Researcher: The target is an acyl-CoA thioesterase from a Planctomycetaceae bacterium: MAETFKTTKRVEFRDTDAAGIMHFSTYFTYMEEAEHELLRSLGTSVVVANEEHSLSWPRVAATAQYTGPVRFEDELEIEISISRLGTSSVTYQHAFSVAGKPVASGSITTVFCKITPSQAPTAQEIPAELRTQLESYLQHSTNE

The starting binder is a nanobody: EVQLVESGGGLVQAGGSLRLSCVASGIDISDDDLAWYRQPPGNERDWVATIILGLTFYADSVKGRFTVSRDNAKNTLYLQMNSLEPEDTATYYCWDDDNNIWGQGTLVTVSS

Predicted structure:
């Protein structure tokens, strides 16, 4: 069975609006941070550098859907799976819940790239070892 | 029957331009990761360009000269090749990464 990666975030004052409701844009910050936690758990990082260039994961698409309010001090559960794993790209799916109740979902597509100073990013094939680790999170669905 | 069919190749003088097309049938490639590769005579297949959603990526040897694009309404991937050099002579293939499907190729010959 495909795995999911689970983490939590406590909603802080800076993440809310004047009514104490989590700002819609904060979900993207939380999705990125949760993705970083997943990558760290695999023994890597969102950026890996050497003397000549860096390897990283630029975002190429991001979406979110909101189905319930999230409030200051809530414990927001974030569950990550992978819906698409290409040669160079990954689409992460994020499920958000509070006390087991779904409140939002999101999707981020990233591309594994070589970044050389003063040059445009170049897509790179995901290294085989990392691909194998990411595959354990790949959800095999006929309709998403 | 699922296939990708390239067209637009031919003989062209150095400095010239060609536009390659890759038409998909039997599948919808609208949101797929798509790429162009080329195989020079007697050599291995080399990556040329990739398009992922709204982003494009190019091999160093073709940057600034080649442009990859797609027309989802026509289920078609394009490669605009400008300022062609004899070293660009190759059979050009389109590839659908999502479905792991290759086209049959179209020959481009650049004469000096």
């Amino acid at each position: 069975m495909a795995e999911t990666f689970k983490t939590t975030k406590r909603v802080e004052f800076r993440d809310t609006d004047a009514a104490g409701i989590m700002h819609f844009s904060t979900y993207f910050t939380y999705m990125e941070e949760a993705e970083h936690e997943l990558l760290r758990s695999l023994g890597t990082s969102v950026v890996v550098a050497n003397e000549e260039h860096s390897l990283s994961w630029p975002r190429v698409a991001a979406t979110a859907q909101y189905t319930g309010p999230v409030r200051f001090e809530d414990e927001l559960e974030i569950e990550i799976s992978i819906s698409r794993l290409g040669t160079s790209s990954v689409t992460y799916q994020h499920a958000f819940s509070v006390a087991g109740k779904p409140v939002a979902s999101g999707s981020i597509t990233t591309v594994f790239c070589k970044i050389t100073p003063s040059q445009a990013p170049t897509a790179q094939e995901i290294p085989a070892e990392l691909r194998t680790q990411l595959e354990s999170y790949l959800q095999h669905s006929t309709n998403e | 029957e699922v296939q990708l069919v390239e067209s637009g190749g031919g003989l062209v003088q150095a400095g010239g331009s060609l536009r390659l097309s890759c038409v998909a049938s039997g599948i919808d490639i609208s949101d797929d990761d798509l790429a162009w590769y080329r195989q020079p005579p007697g050599n291995e297949r080399d990556w040329v360009a990739t398009i992922i959603l709204g982003l494009t990526f190019y091999a160093d040897s073709v940057k600034g000269r080649f442009t990859v694009s797609r027309d989802n309404a026509k289920n078609t991937l394009y490669l605009q090749m400008n300022s062609l050099e004899p070293e660009d002579t190759a059979t050009y293939y389109c590839w659908d990464d999502d479905n792991n499907i290759w086209g049959q190729g179209t020959l481009v010959t650049v004469s000096s």

Where does it sit?

Modeller: The site comprises target strand residues V60, A61, R84, S89, T91, T109, V111 and C113, with loop residues G86, T87 and A120 to A123. Numbering is sequential along each chain, not an antibody scheme. All structures and effects on binding are computed, not measured. Each variant is compared with the template, the best design so far.

Researcher: What does D97K do in the binder's CDR3?

Modeller: It is predicted to weaken binding. D97 rests against target T87 and hydrogen-bonds to it, including to its backbone. The lysine variant cannot be placed reliably, but a long, positive side chain probably cannot replace a short hydrogen-bond acceptor.

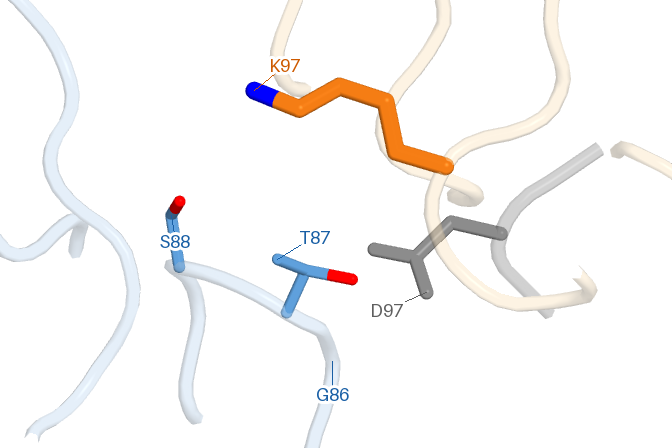
D97K, with the old side chain gray, the new one orange, and target G86, T87 and S88 blue. These views use one predicted model apiece and draw its polar contacts as dashes; some don't hold up in repeat predictions, and the text doesn't count them.

Researcher: And F57L with Y58L, in CDR2?

Modeller: The pair is expected to reduce affinity. Binder F57 lies against target V111, C113, T122 and A123, while Y58 only grazes T122. The new pose is uncertain. Leucine may cover that largely nonpolar patch less well, though the two mutations cannot be judged separately.

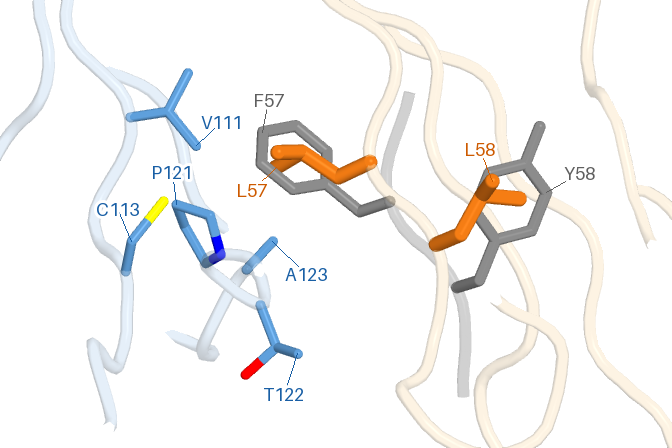
F57L and Y58L, with target V111, C113, T122 and A123.

Researcher: How does D97N fare?

Modeller: Weaker binding is predicted. Asparagine is about the size of aspartate, yet no dependable pose emerges. The hydrogen bonds to target T87 may work best with a charged carboxylate.

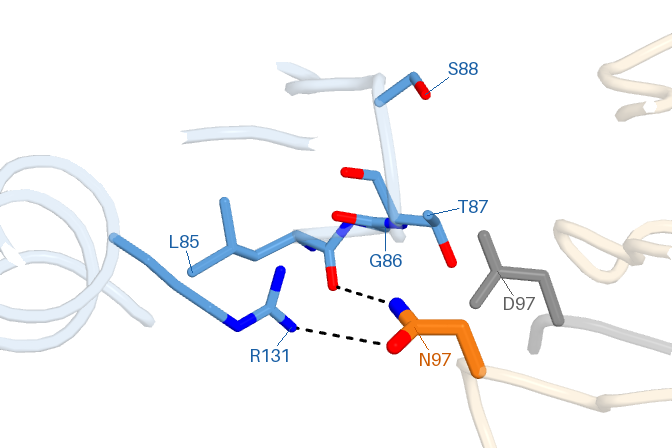
D97N, with target G86, T87 and S88.

Researcher: What about L53Y in CDR2?

Modeller: That mutation is predicted to strengthen binding, and the variant becomes the template. Leucine contacts target T109; tyrosine keeps that contact and also reaches V60 and A61. Its broad ring plausibly covers more of the strand surface.

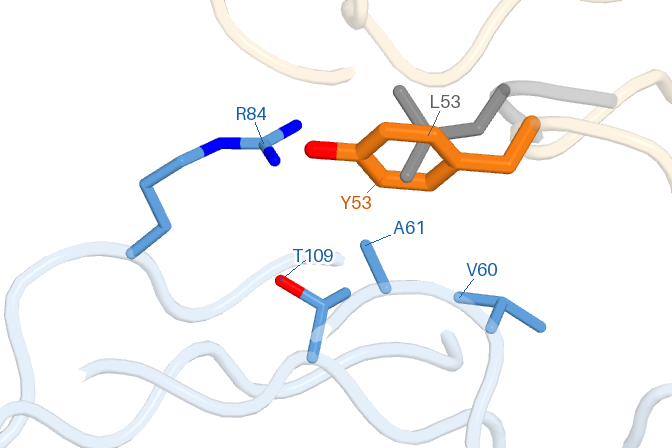
L53Y, with target V60, A61 and T109.

Researcher: And D98E in CDR3?

Modeller: It is expected to reduce affinity. D98 forms a salt bridge with target R84, and glutamate keeps the bridge while also packing against the arginine. These contacts do not explain the loss.

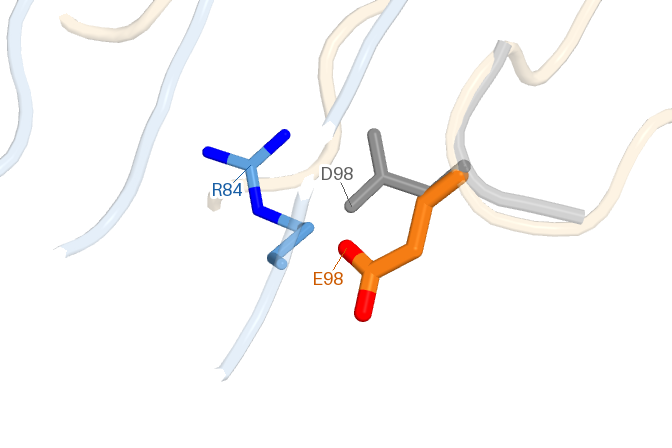
D98E, with target R84.

Researcher: Suppose D33N in CDR1 is combined with Y53R?

Modeller: Binding is predicted to weaken greatly. In the template, D33 makes a salt bridge to target R84 and a hydrogen bond to S89, while Y53 covers target V60, A61 and T109. The variant has no trustworthy pose. Removing a negative charge and adding a positive one may be unfavorable near R84, but neither mutation is isolated.

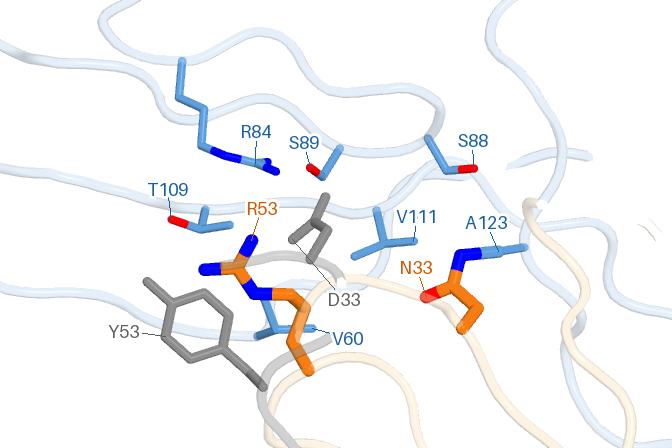
D33N and Y53R, with target V60, R84, S89 and T109.

Researcher: What does Y53F do alone?

Modeller: It is expected to reduce affinity. Phenylalanine retains the ring, but whether it still meets target V60, A61 and T109 is unclear because the binder's placement is doubtful. The hydroxyl seems to matter, although the template shows no hydrogen bond to explain why.

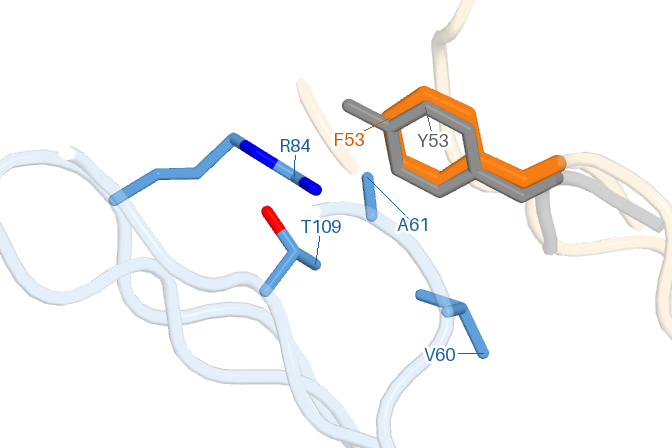
Y53F, with target V60, A61 and T109.

Researcher: And D33N together with Y53F?

Modeller: That is predicted to weaken binding sharply, with no reliable pose. The loss exceeds that of Y53F alone, suggesting that D33N adds its own cost. A neutral amide may be a poorer partner for target R84 and S89.

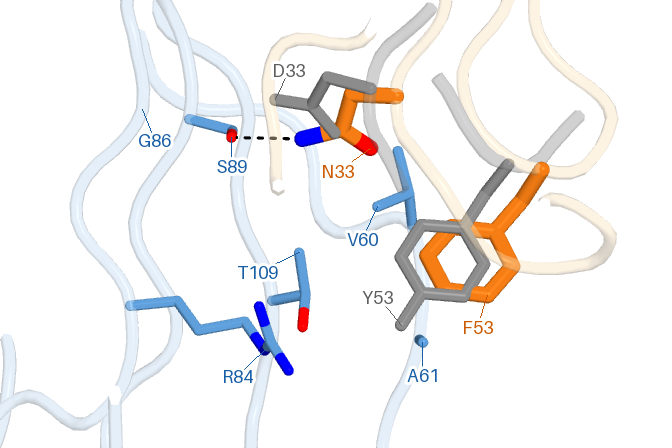
D33N and Y53F, with target V60, A61, R84, S89 and T109.

Researcher: What happens with I52P in CDR2?

Modeller: A large reduction in affinity is expected. I52 makes a hydrophobic contact with target V111, and the proline variant's contacts are unresolved. Proline restricts the backbone and lacks an amide hydrogen, so it may distort the loop carrying binder Y53 and F57.

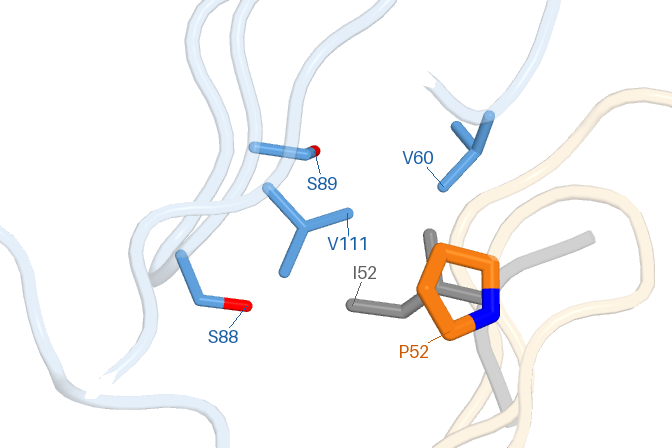
I52P, with target V60, S89 and V111.

Researcher: How about D98S?

Modeller: Predicted binding is essentially unchanged, and the template stays. Serine replaces the salt bridge to target R84 with a hydrogen bond, which suggests that a negative charge is dispensable at this position.

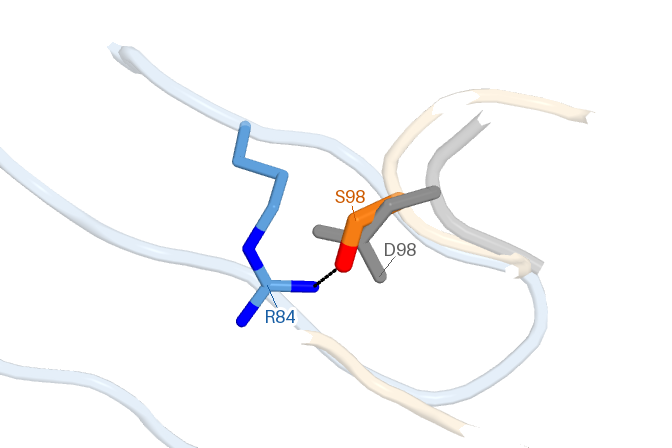
D98S, with target R84.

Researcher: What does D97N do now that the template carries Y53?

Modeller: Here it is predicted to weaken binding greatly. The template's D97 still hydrogen-bonds to target T87, and the amide again leaves the pose uncertain. The tyrosine in CDR2 apparently does not compensate for altering this CDR3 contact.

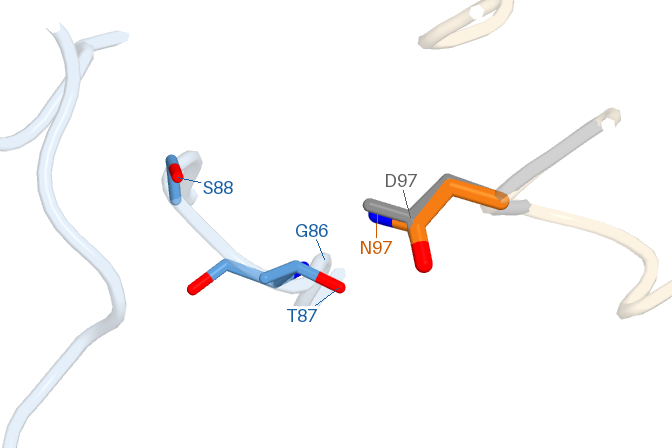
D97N laid onto the template's pose, with target G86, T87 and S88.

Researcher: And W95Q, at the base of CDR3?

Modeller: It is expected to reduce affinity substantially. W95 only brushes target T87, and the variant cannot be positioned with confidence, so direct contacts explain little. The bulky ring might support the shape of CDR3.

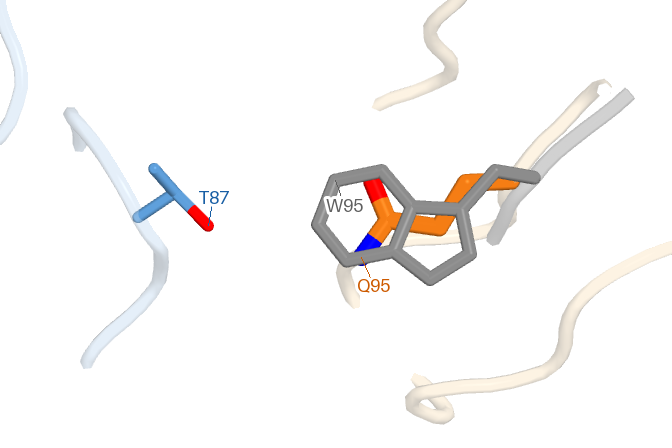
W95Q, with target T87.

Researcher: What about D33T?

Modeller: Much weaker binding is predicted. Threonine cannot reproduce aspartate's salt bridge to target R84, and its branched side chain may be poorly shaped for the hydrogen bond to S89. Without a credible pose, it is unclear which matters more.

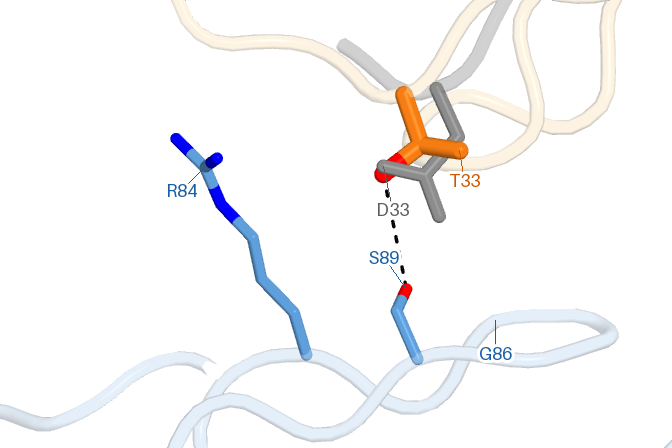
D33T, with target R84, G86 and S89.

Researcher: How does L55A in CDR2 fare with D98W?

Modeller: The pair is expected to enhance affinity greatly, and both mutations join Y53 in the template. A55 keeps leucine's contact with target V60. W98 gives up the salt bridge, lies against target R84 and T109, and hydrogen-bonds to S89. An indole plausibly suits this spot, offering a flat face to arginine and an NH to serine.

Elsewhere, binder D33 loses its salt bridge to target R84, Y53 its contact with V60, and F57 a contact with P121. The new W98 contacts may outweigh these losses, but the gain belongs to the pair, since neither mutation appears alone.

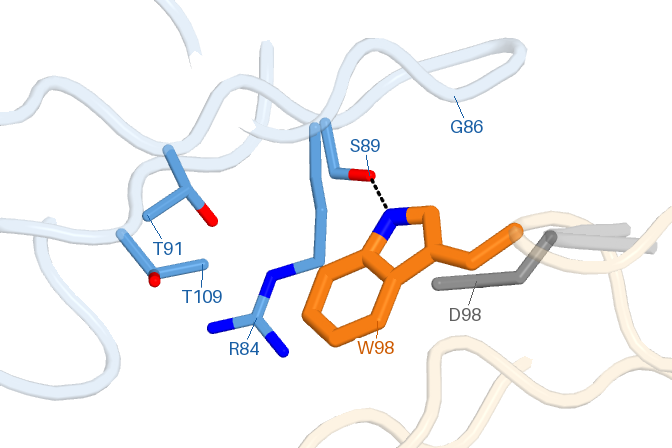
D98W, with target R84, S89 and T109.

Researcher: And D33N with F57W?

Modeller: Together they are predicted to weaken binding severely. In this template, D33 hydrogen-bonds to target S89, and F57 sits against target V111, C113 and A123. The variant's arrangement is uncertain. The amide may disturb the hydrogen bond, the larger ring may fit poorly, or both.

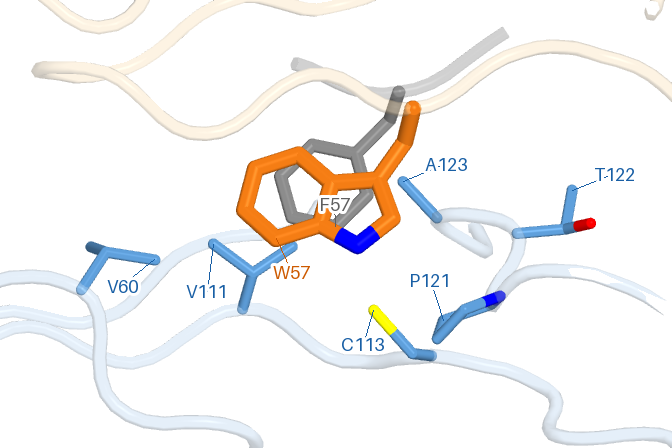
F57W, with target V111, C113 and A123.

Researcher: What does D97A do?

Modeller: Expected affinity is much reduced. D97 nestles against target G86 and T87 and hydrogen-bonds to the latter, whereas alanine only skims L85, G86 and T87. Binder W95 gains packing against T87, but that apparently cannot replace the lost hydrogen bonds.

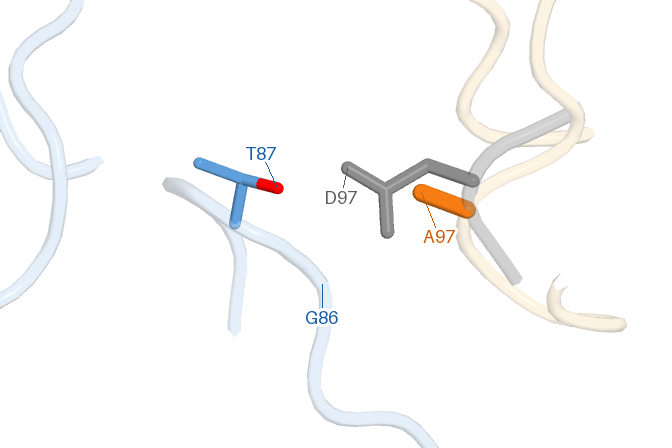
D97A, with target G86 and T87.

Researcher: And F57W combined with D97N?

Modeller: This variant is predicted to weaken binding. W57 keeps target V111 and A123 and gains V60 but loses C113, while binder I52 loses its contact with V111. N97 retains the G86 contact and the hydrogen bonds to target T87, but no longer packs against T87. Either the rearranged hydrophobic patch or the missing charge could be responsible.

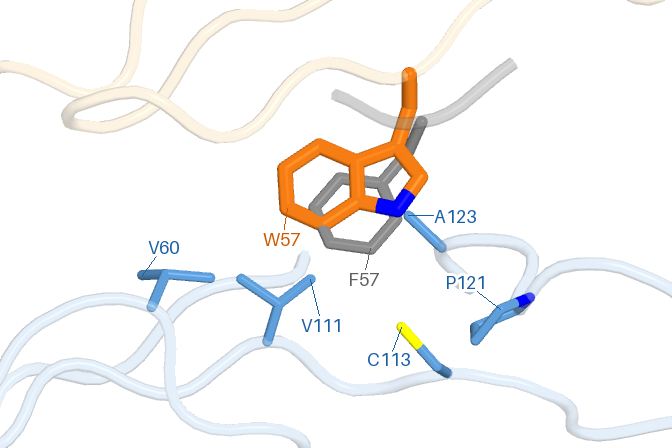
F57W, with target V60, V111, C113 and A123.

Researcher: Which design is best overall?

Modeller: The one carrying L53Y, L55A and D98W, which is predicted to bind far more strongly than the start and has a confidently modelled interface: EVQLVESGGGLVQAGGSLRLSCVASGIDISDDDLAWYRQPPGNERDWVATIIYGATFYADSVKGRFTVSRDNAKNTLYLQMNSLEPEDTATYYCWDDWNNIWGQGTLVTVSS

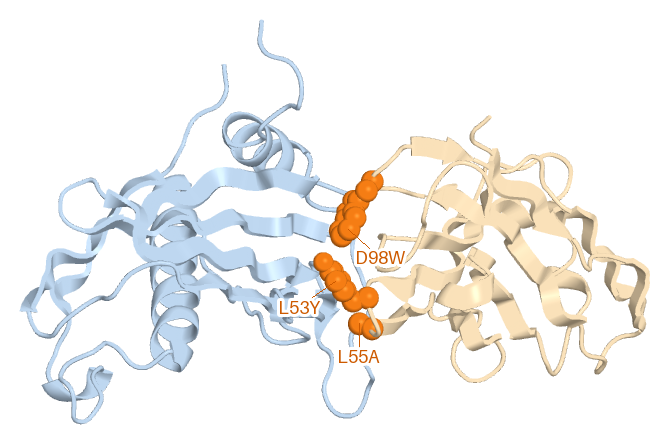
The final complex, with the target pale blue, the binder pale orange and the side chains that differ from the start as orange spheres.

Researcher: So what does this target want from a binder?

Modeller: The predictions favor short polar anchors combined with aromatic packing. On the binder, that means aspartate at 97 for the target's G86 and T87 loop, and aspartate at 33 for target S89. In CDR2, they favor tyrosine at 53 over target A61 and T109, isoleucine at 52 against V60 and V111, and phenylalanine at 57 against V111, C113 and A123, although 57 is only ever changed alongside another position. Tryptophan at 98, meeting target R84, S89 and T109, is favored together with a small alanine at 55 beside V60. Target R84 appears not to need a salt bridge, as the best design has none to it.

The predictions argue against replacing either anchoring aspartate, even with asparagine, and against proline at 52, phenylalanine at 53 or glutamate at 98. They also favor keeping binder W95, however little it touches the target.